How does a nanobody hold a helical surface that is greasy in the middle and charged around the rim? Small alanines offer shallow nonpolar contact, while acidic and basic side chains nearby punish a misplaced charge. The target is a P-II family nitrogen regulator from Actinomycetota. Every structure and every verdict on binding here comes from computation; none has been measured.

Target sequence: MMKIEAVVVRDRVETVMEAVEAATGHVGVTVIEAVGHGREKGITHEYRGRVFESRFLPKALMTFVVRDELADAVIEAIADAARTGHENGDGICWMTPVSGVTHNRTGAPLEEKEPA
Starting nanobody: QVQLVESGGGLVQAGGSLRLSCAASGSTDGISLIGWYRQAPGKQRDFLAVITKRGNAAYADSVKGRFTISRDNAKNTAYLQMNSLKVEDTAVYYCAAYDKERKGSRYWGQGTQVTVSS

In silico complex, binder last:
Amino acid sequence: MMKIEAVVVRDRVETVMEAVEAATGHVGVTVIEAVGHGREKGITHEYRGRVFESRFLPKALMTFVVRDELADAVIEAIADAARTGHENGDGICWMTPVSGVTHNRTGAPLEEKEPA
Amino acid sequence: QVQLVESGGGLVQAGGSLRLSCAASGSTDGISLIGWYRQAPGKQRDFLAVITKRGNAAYADSVKGRFTISRDNAKNTAYLQMNSLKVEDTAVYYCAAYDKERKGSRYWGQGTQVTVSS
């Protein structure tokens, strides 16, 4: 199986999830939301206690586990869905081979057996 | 903006083959995925297969090894080759196109009937 991870613009999370569902018919996803870009709390310039020295862009880390034969279609679907048309900041996606993927409820291998 | 037209459905005996076509027209530049779904009477629409612009394909387990999706980007057409057909494959078959800029929706064709007789 392949673990596919993608860093995307936060506003694209739903679009990317829809594209992966369209590419696989059904898939679970884990999303970790992140904020931070440069010095969001570096130097305080006070106007009613607000900091105005840096801007950050909302991002998300999305994680999918898919069968090996689906991985190329899923990577392409993610990259296309994450693309905003801006010059940069659209993120990256990658795959990592994984073994021992286990269904937590049953302890069974996810790829080979799924209990009824 | 995008119109999808399915063709190639019909009546076939179990064990037989059919090839479905899905021709896309209109503003097709944003289409990233073209897929096939089916709906049997009284059932929900089921995913079958999808193909990307680069030709990467994915299949539902129920049709893997029997169905093959392909795509001709120059013609904006996707194909579904269906082999070893079973009575359970009887359904209306729909083409769908996914455009990443069209939130919450896909373009759908009108469907083509496939009937597999024993």
């Amino acid at each position: 199986m392949m673990k596919i991870e993608a860093v995307v613009v936060r506003d694209r999370v739903e679009t990317v999830m829809e594209a992966v569902e369209a590419a696989t018919g059904h898939v679970g996803v884990t999303v970790i939301e992140a904020v931070g870009h440069g010095r969001e709390k570096g130097i305080t310039h006070e106007y009613r206690g607000r900091v105005f020295e840096s801007r950050f862009l909302p991002k998300a880390l999305m994680t999918f586990v898919v069968r090996d034969e689906l991985a190329d279609a899923v990577i392409e679907a993610i990259a296309d869905a994450a693309r905003t048309g801006h010059e940069n900041g659209d993120g990256i996606c990658w795959m990592t081979p994984v073994s021992g993927v286990t269904h937590n409820r049953t302890g069974a291998p996810l790829e080979e057996k799924e209990p009824a | 903006q995008v119109q999808l037209v399915e063709s190639g459905g019909g009546l076939v005996q179990a064990g037989g083959s059919l090839r479905l076509s899905c021709a896309a027209s209109g503003s097709t530049d944003g289409i990233s995925l073209i897929g096939w779904y089916r709906q049997a009477p009284g059932k929900q629409r089921d995913f079958l297969a999808v193909i990307t612009k680069r030709g990467n394909a994915a299949y539902a387990d129920s049709v893997k090894g029997r169905f093959t999706i392909s795509r001709d980007n120059a013609k904006n057409t996707a194909y579904l080759q269906m082999n070893s057909l079973k009575v359970e494959d009887t359904a209306v078959y729909y083409c769908a196109a996914y455009d990443k800029e069209r939130k919450g929706s896909r373009y759908w064709g009108q469907g083509t009937q496939v009937t597999v007789s024993s």

Binder numbers simply count along the chain shown. In the starting model, the binder's L33 (CDR1), V50 (CDR2), Y98 and R106 (both CDR3) lie against the target's alanines, mainly A19, A22 and A23. Around them, the binder's T52 and N56 (CDR2) hydrogen-bond to target E76, its E101 (CDR3) pairs with target R12, and its framework K64 pairs with target E69. Each round changes the template, meaning the best design so far.

Problem: Were the binder to carry K100->P in CDR3, how would it fare against the target relative to the template?

Solution: Likely better, so P100 joins the template. K100 hydrogen-bonds to the backbone of target D80 and packs on D80 and A81, but its positive charge sits near target R83. P100 keeps only the A81 packing. Shedding that like charge probably outweighs the lost hydrogen bond.

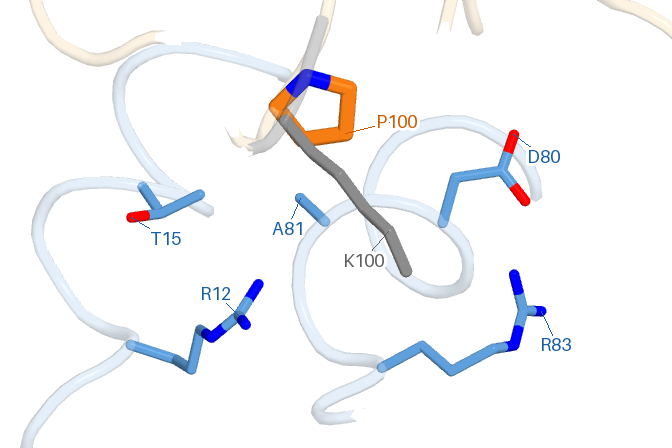
Binder K100->P beside target R12, T15, D80, A81 and R83, with the old side chain gray, the new one orange and the target blue. These views use one predicted model apiece and draw its polar contacts as dashes; only those that persist from model to model count as bonds in the text.

Problem: Could you help me understand how L33->I (CDR1), K53->R and A58->R (CDR2) and E101->Y (CDR3) together affect recognition of the target?

Solution: Recognition is predicted to suffer badly, and the template stands. R53 gains a salt bridge with target D80, and R58 reaches the backbone of A23 and T24. But I33 loses A77, Y101 gives up the salt bridge with R12, and the binder's F47 comes away from T24 and G25. The lost nonpolar packing may matter most, though four swaps at once leave the blame unassigned.

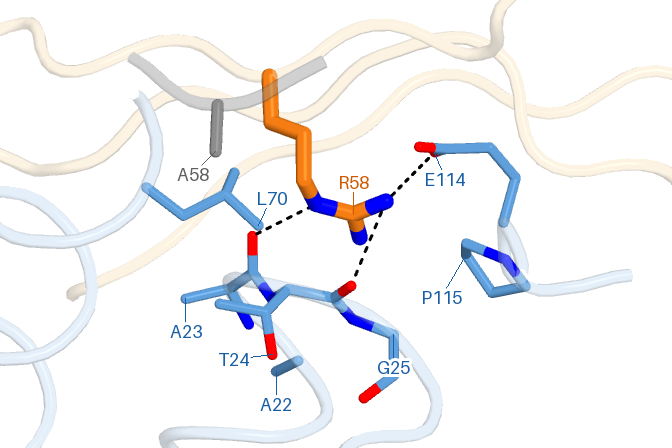
The A58->R swap, with target A22, A23, T24, G25, L70, E114 and P115 drawn.

Problem: Is K103->H, in CDR3, likely to be harmful to binding?

Solution: No, it is likely neutral, and the template keeps K103. Both the lysine and the histidine only graze target T15 and E18. A side chain with so little contact probably has little to lose.

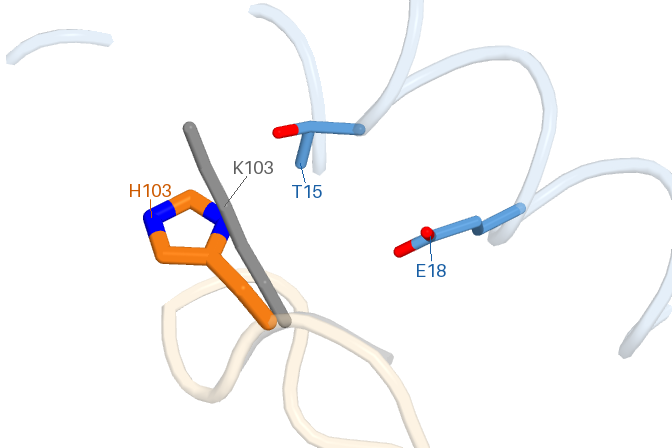
The K103->H swap, with target T15 and E18 drawn.

Problem: What is the binding outcome of T52->N and A57->W in CDR2 with P100->R and K103->Y in CDR3?

Solution: A large predicted reduction, so none is kept. T52 had packed on target A73 and E76 and hydrogen-bonded to E76, and P100 had packed on A81. The model finds no reliable placement for the variant, so there are no new contacts to read. R100 does restore a positive charge where R83 is close, a plausible handicap, but the swaps cannot be separated.

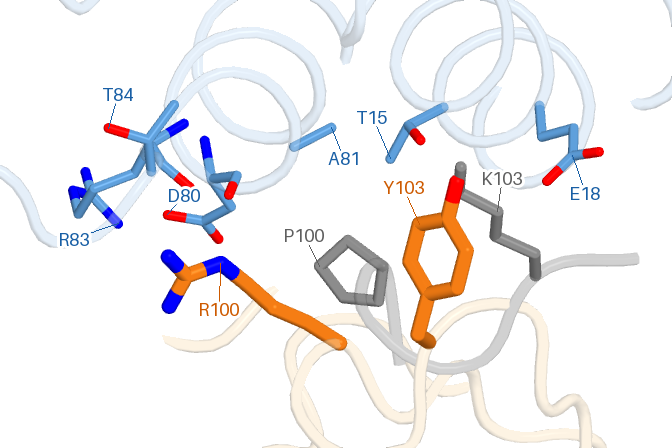
The P100->R and K103->Y swaps laid onto the earlier design's pose, with target T15, E18, D80, A81, R83 and T84 drawn.

Problem: Is E101->D, in CDR3, something I'd regret ordering, binding-wise?

Solution: Not really; predicted binding is about unchanged, and E101 stays in the template. Either acid makes the salt bridge with target R12. The negative charge seems to count for more than the side chain's length.

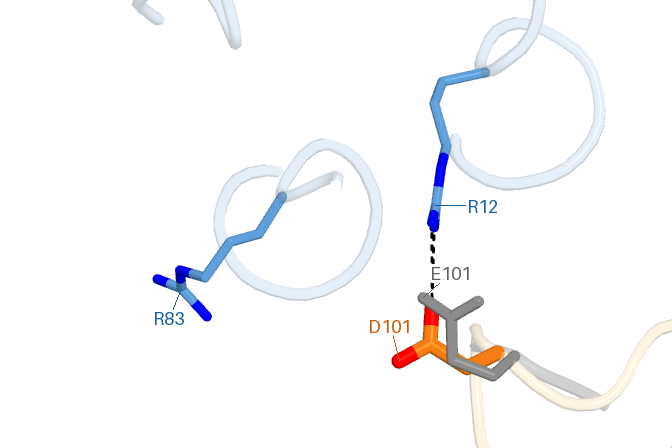
The E101->D swap, with target R12 and R83 drawn.

Problem: Were the binder to carry R54->K in CDR2, how would it compare with the template?

Solution: Likely on par, so the template is unchanged. The residue's backbone hydrogen bond to target E76 survives, as does its packing there. Lysine also keeps the positive charge, which probably explains the tie.

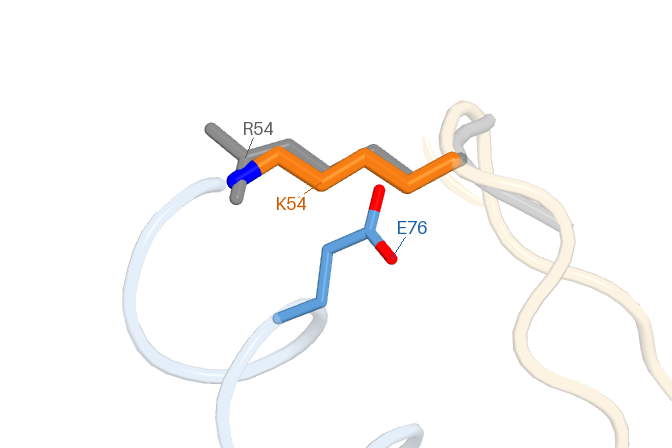
The R54->K swap, with target E76 drawn.

Problem: I wonder how Y98->F, in CDR3, affects the way the binder recognises the target?

Solution: Recognition is predicted to improve, and F98 enters the template. Y98 hydrogen-bonds to the backbone of target T15 and A19 and packs on E18, A19 and A22. F98 loses both hydrogen bonds but keeps all the packing, while the binder's F47 now also touches A23. A ring without a polar hydroxyl probably suits this alanine-lined spot better.

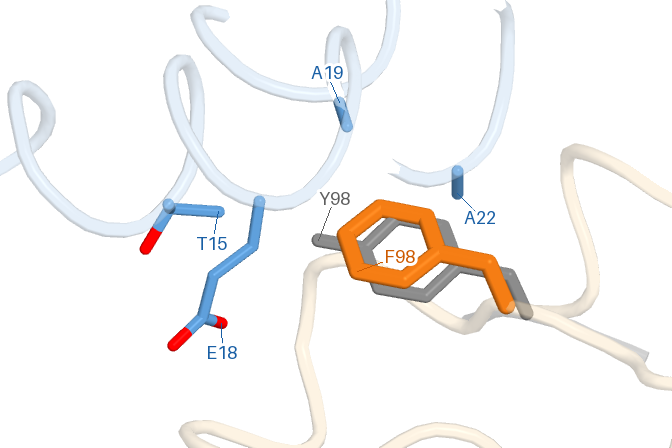
The Y98->F swap, with target T15, E18, A19 and A22 drawn.

Problem: With F98 in place, is E101->D likely to be harmful to binding?

Solution: No, likely neutral again, and the template keeps E101. The shorter acid still pairs with target R12, so the preserved charge remains the likeliest reason.

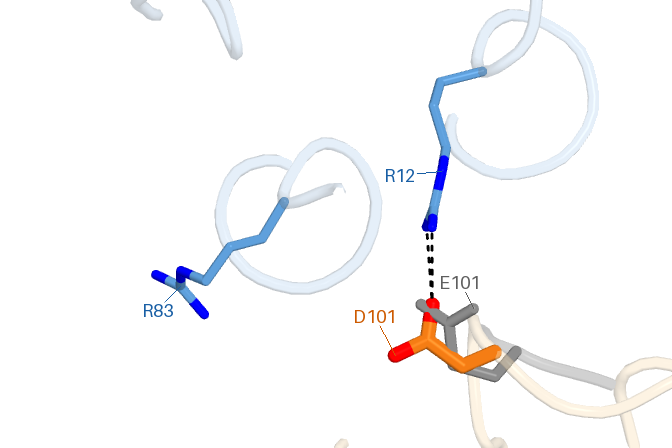
The E101->D swap on the F98 template, with target R12 and R83 drawn.

Problem: What is the binding outcome of R54->Y in CDR2?

Solution: A predicted reduction, so R54 stays. Y54 keeps both the backbone hydrogen bond and the packing on target E76. The change shows next door: the binder's K53 drops its own backbone hydrogen bond to E76 and turns to D80, close to the like-charged R83. The bulky ring may be what disturbs this neighbour.

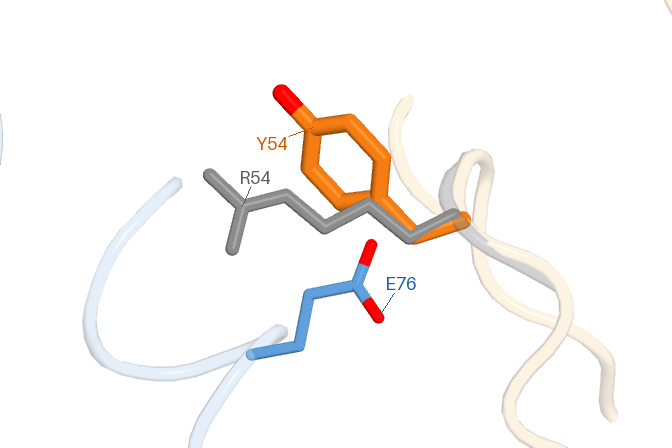
The R54->Y swap, with target E76 drawn.

Problem: Is N56->V, also in CDR2, something I'd regret ordering?

Solution: Not really; predicted binding is about the same, and the template keeps N56. V56 gives up the hydrogen bond to target E76 but still packs on D72 and A73. K53 loses its backbone hydrogen bond to E76 too. Nonpolar packing may make up for the lost polar contact.

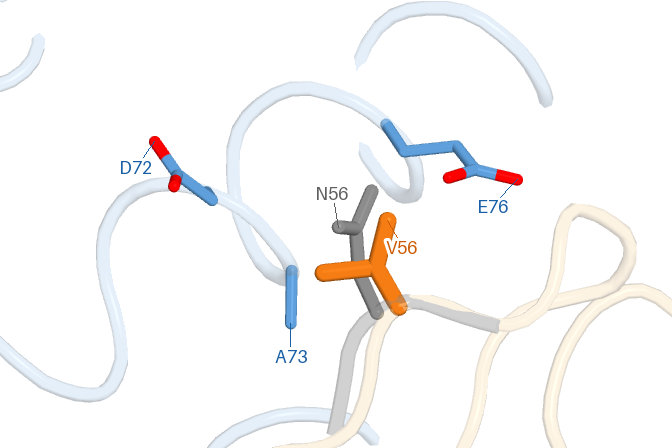
The N56->V swap, with target D72, A73 and E76 drawn.

Problem: Were the binder to carry Y59->D (CDR2) with K103->V, G104->D and S105->T (CDR3), how would it fare?

Solution: Likely on par with the template, which stays as it is. D59 keeps the backbone hydrogen bond to target R67. Position 104 loses its backbone hydrogen bond to E18, but T105 gains a hydrogen bond to that same residue, and the binder's S32 gains one to D80. These gains plausibly balance the loss.

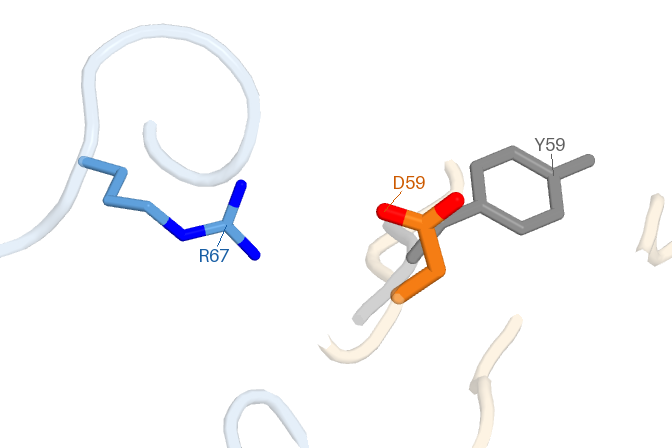
The Y59->D swap, with target R67 drawn.

Problem: Could you help me understand the joint effect of S32->D (CDR1), K53->H and Y59->A (CDR2) and G104->S (CDR3) on recognition?

Solution: Recognition is predicted to suffer, and all four are dropped. D32 puts a negative charge near target E76 and D80, both acidic, so repulsion is a likely contributor. Meanwhile positions 53, 59 and 104 each lose a backbone hydrogen bond, to E76, R67 and E18 respectively. The round cannot say which change costs most.

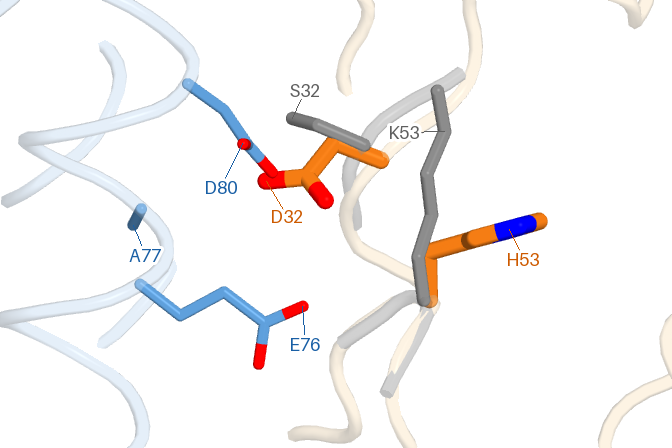
The S32->D and K53->H swaps, with target E76, A77 and D80 drawn.

Problem: Is the set L33->W (CDR1), T52->D and R54->E (CDR2) and F98->I (CDR3) likely to be harmful to binding?

Solution: Yes, likely very harmful, so the template stands. L33 and F98 had packed among the target's alanines, and T52 and R54 had both met E76. No dependable pose emerges for the variant. Two new acids facing acidic E76 could well repel it, but the individual effects stay hidden.

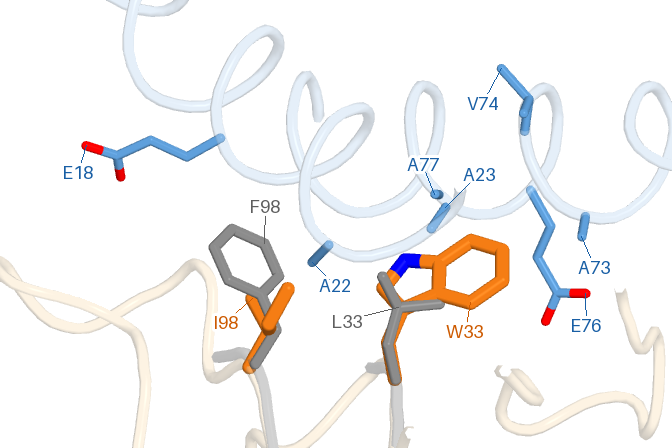
The L33->W and F98->I swaps laid onto the earlier design's pose, with target E18, A22, A23, A73, V74, E76 and A77 drawn.

Problem: What is the binding outcome of T52->G and A58->W (CDR2) with E101->D and R106->F (CDR3)?

Solution: A large predicted reduction, and nothing is carried forward. T52 had held target A73 and E76, A58 had packed on L70, and R106 on A22. The variant's pose is again too uncertain to interpret. E101->D is harmless alone, so suspicion falls on the others; a bulky W58 may simply be too big for its place.

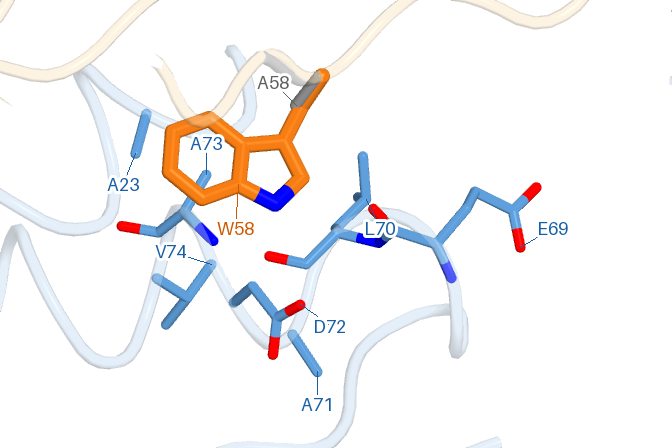
The A58->W swap laid onto the earlier design's pose, with target A23, E69, L70, A71, D72, A73 and V74 drawn.

Problem: Is Y59->H, in CDR2, something I'd regret ordering, binding-wise?

Solution: Not really; binding is predicted to be about unchanged, and Y59 stays. Its contact is a backbone hydrogen bond to target R67, and H59 makes it too. The side chain itself probably contributes little.

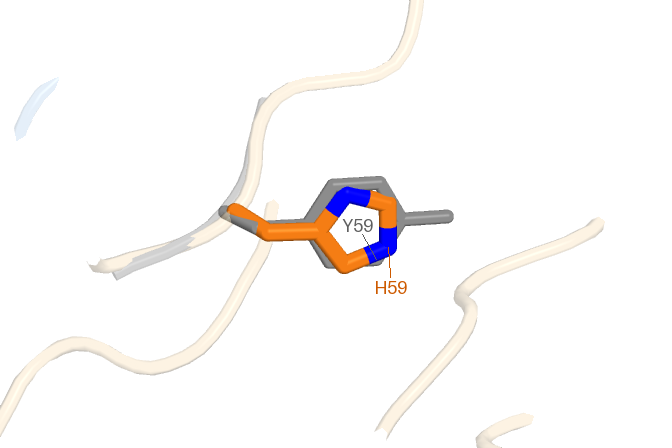
The Y59->H swap, with no target residue close enough to be drawn.

Problem: Were the binder to carry N56->V and A58->G (CDR2) with E101->D and G104->P (CDR3), how would it fare relative to the template?

Solution: Likely better, and all four enter the template. V56 still packs on target D72 and A73, and D101 still pairs with R12. G58 touches L70 more lightly, while the binder's F47 now packs on it. P104 loses the contact with E18, but S105 picks up a hydrogen bond there. N56->V and E101->D are each neutral alone, so the gain probably lies in A58->G, G104->P or the combination.

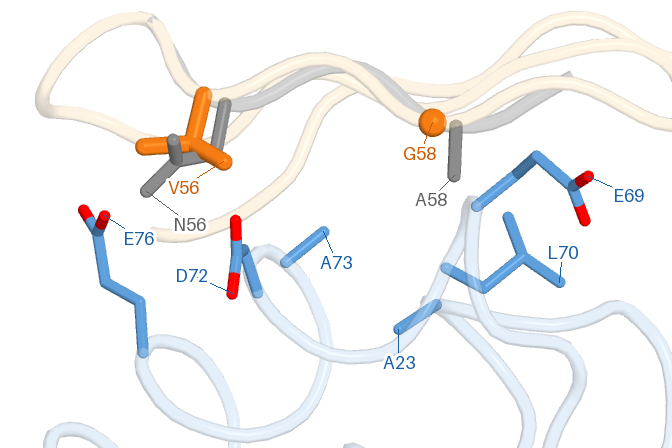
The N56->V and A58->G swaps, with target A23, E69, L70, D72, A73 and E76 drawn.

Problem: I wonder what R54->G, in CDR2, does to recognition of the target?

Solution: Recognition is predicted to look essentially the same, so the template keeps R54. G54 loses the packing on target E76 but retains the backbone hydrogen bond, which suggests that the arginine side chain adds little.

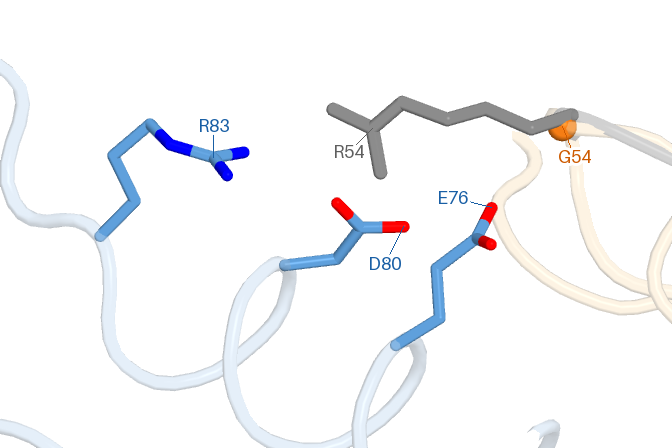
The R54->G swap, with target E76, D80 and R83 drawn.

Problem: Is F98->K, in CDR3, likely to be harmful to binding?

Solution: Yes, likely very harmful, and F98 stays. K98 forms a salt bridge with target E18 but loses its packing on A19. Placing a charge against a largely nonpolar patch probably costs more than the new pairing returns.

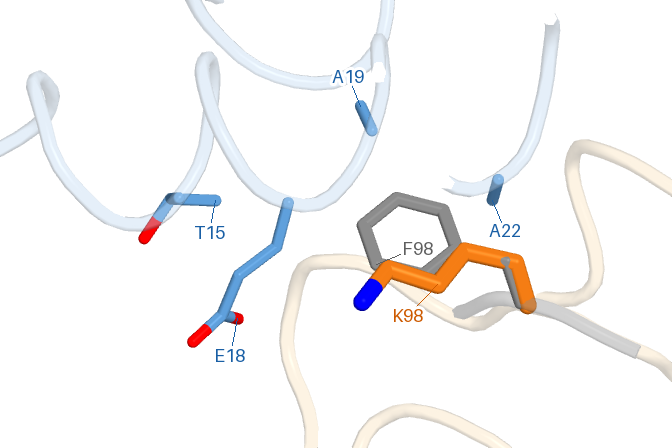
The F98->K swap, with target T15, E18, A19 and A22 drawn.

The best design is therefore the template carrying N56->V, A58->G, Y98->F, K100->P, E101->D and G104->P, predicted to bind far better than the starting nanobody.

Final nanobody: QVQLVESGGGLVQAGGSLRLSCAASGSTDGISLIGWYRQAPGKQRDFLAVITKRGVAGYADSVKGRFTISRDNAKNTAYLQMNSLKVEDTAVYYCAAFDPDRKPSRYWGQGTQVTVSS

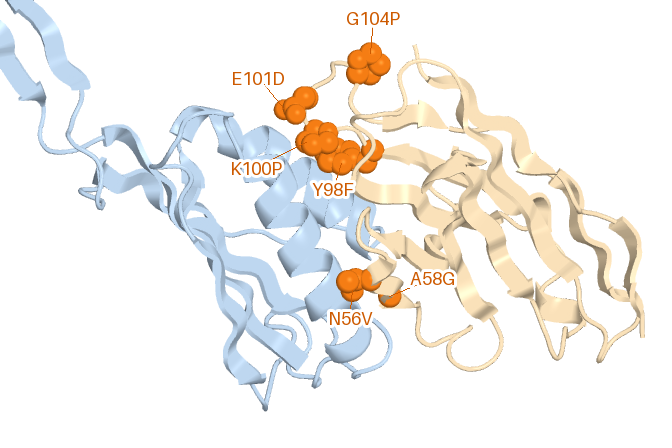
The whole final complex, target pale blue and binder pale orange, with the side chains that differ from the start as orange spheres.

So what does this target want from a binder? The predictions favor a nonpolar aromatic at 98, against target E18, A19 and A22: phenylalanine beats tyrosine, and lysine fails badly. At 100, compact proline beats lysine, so extra positive charge near target R83 is best avoided. Position 101 wants an acid for R12, and either length serves.

In CDR2, valine does as well as asparagine at 56, against D72 and A73. Position 54 tolerates arginine, lysine or glycine, but not tyrosine. At 59 the backbone does the work, so histidine matches tyrosine. Position 103 matters little, at least for histidine.

Other lessons are looser. L33 and T52 sit at the heart of the interface, and every set of swaps that changes either is predicted to do far worse, yet neither is tested alone. Glycine at 58 and proline at 104 appear only in a winning group, while arginine or tryptophan at 58 appears only in losing ones. New acids facing E76 and D80 look risky for the same reason of charge, though again only in company.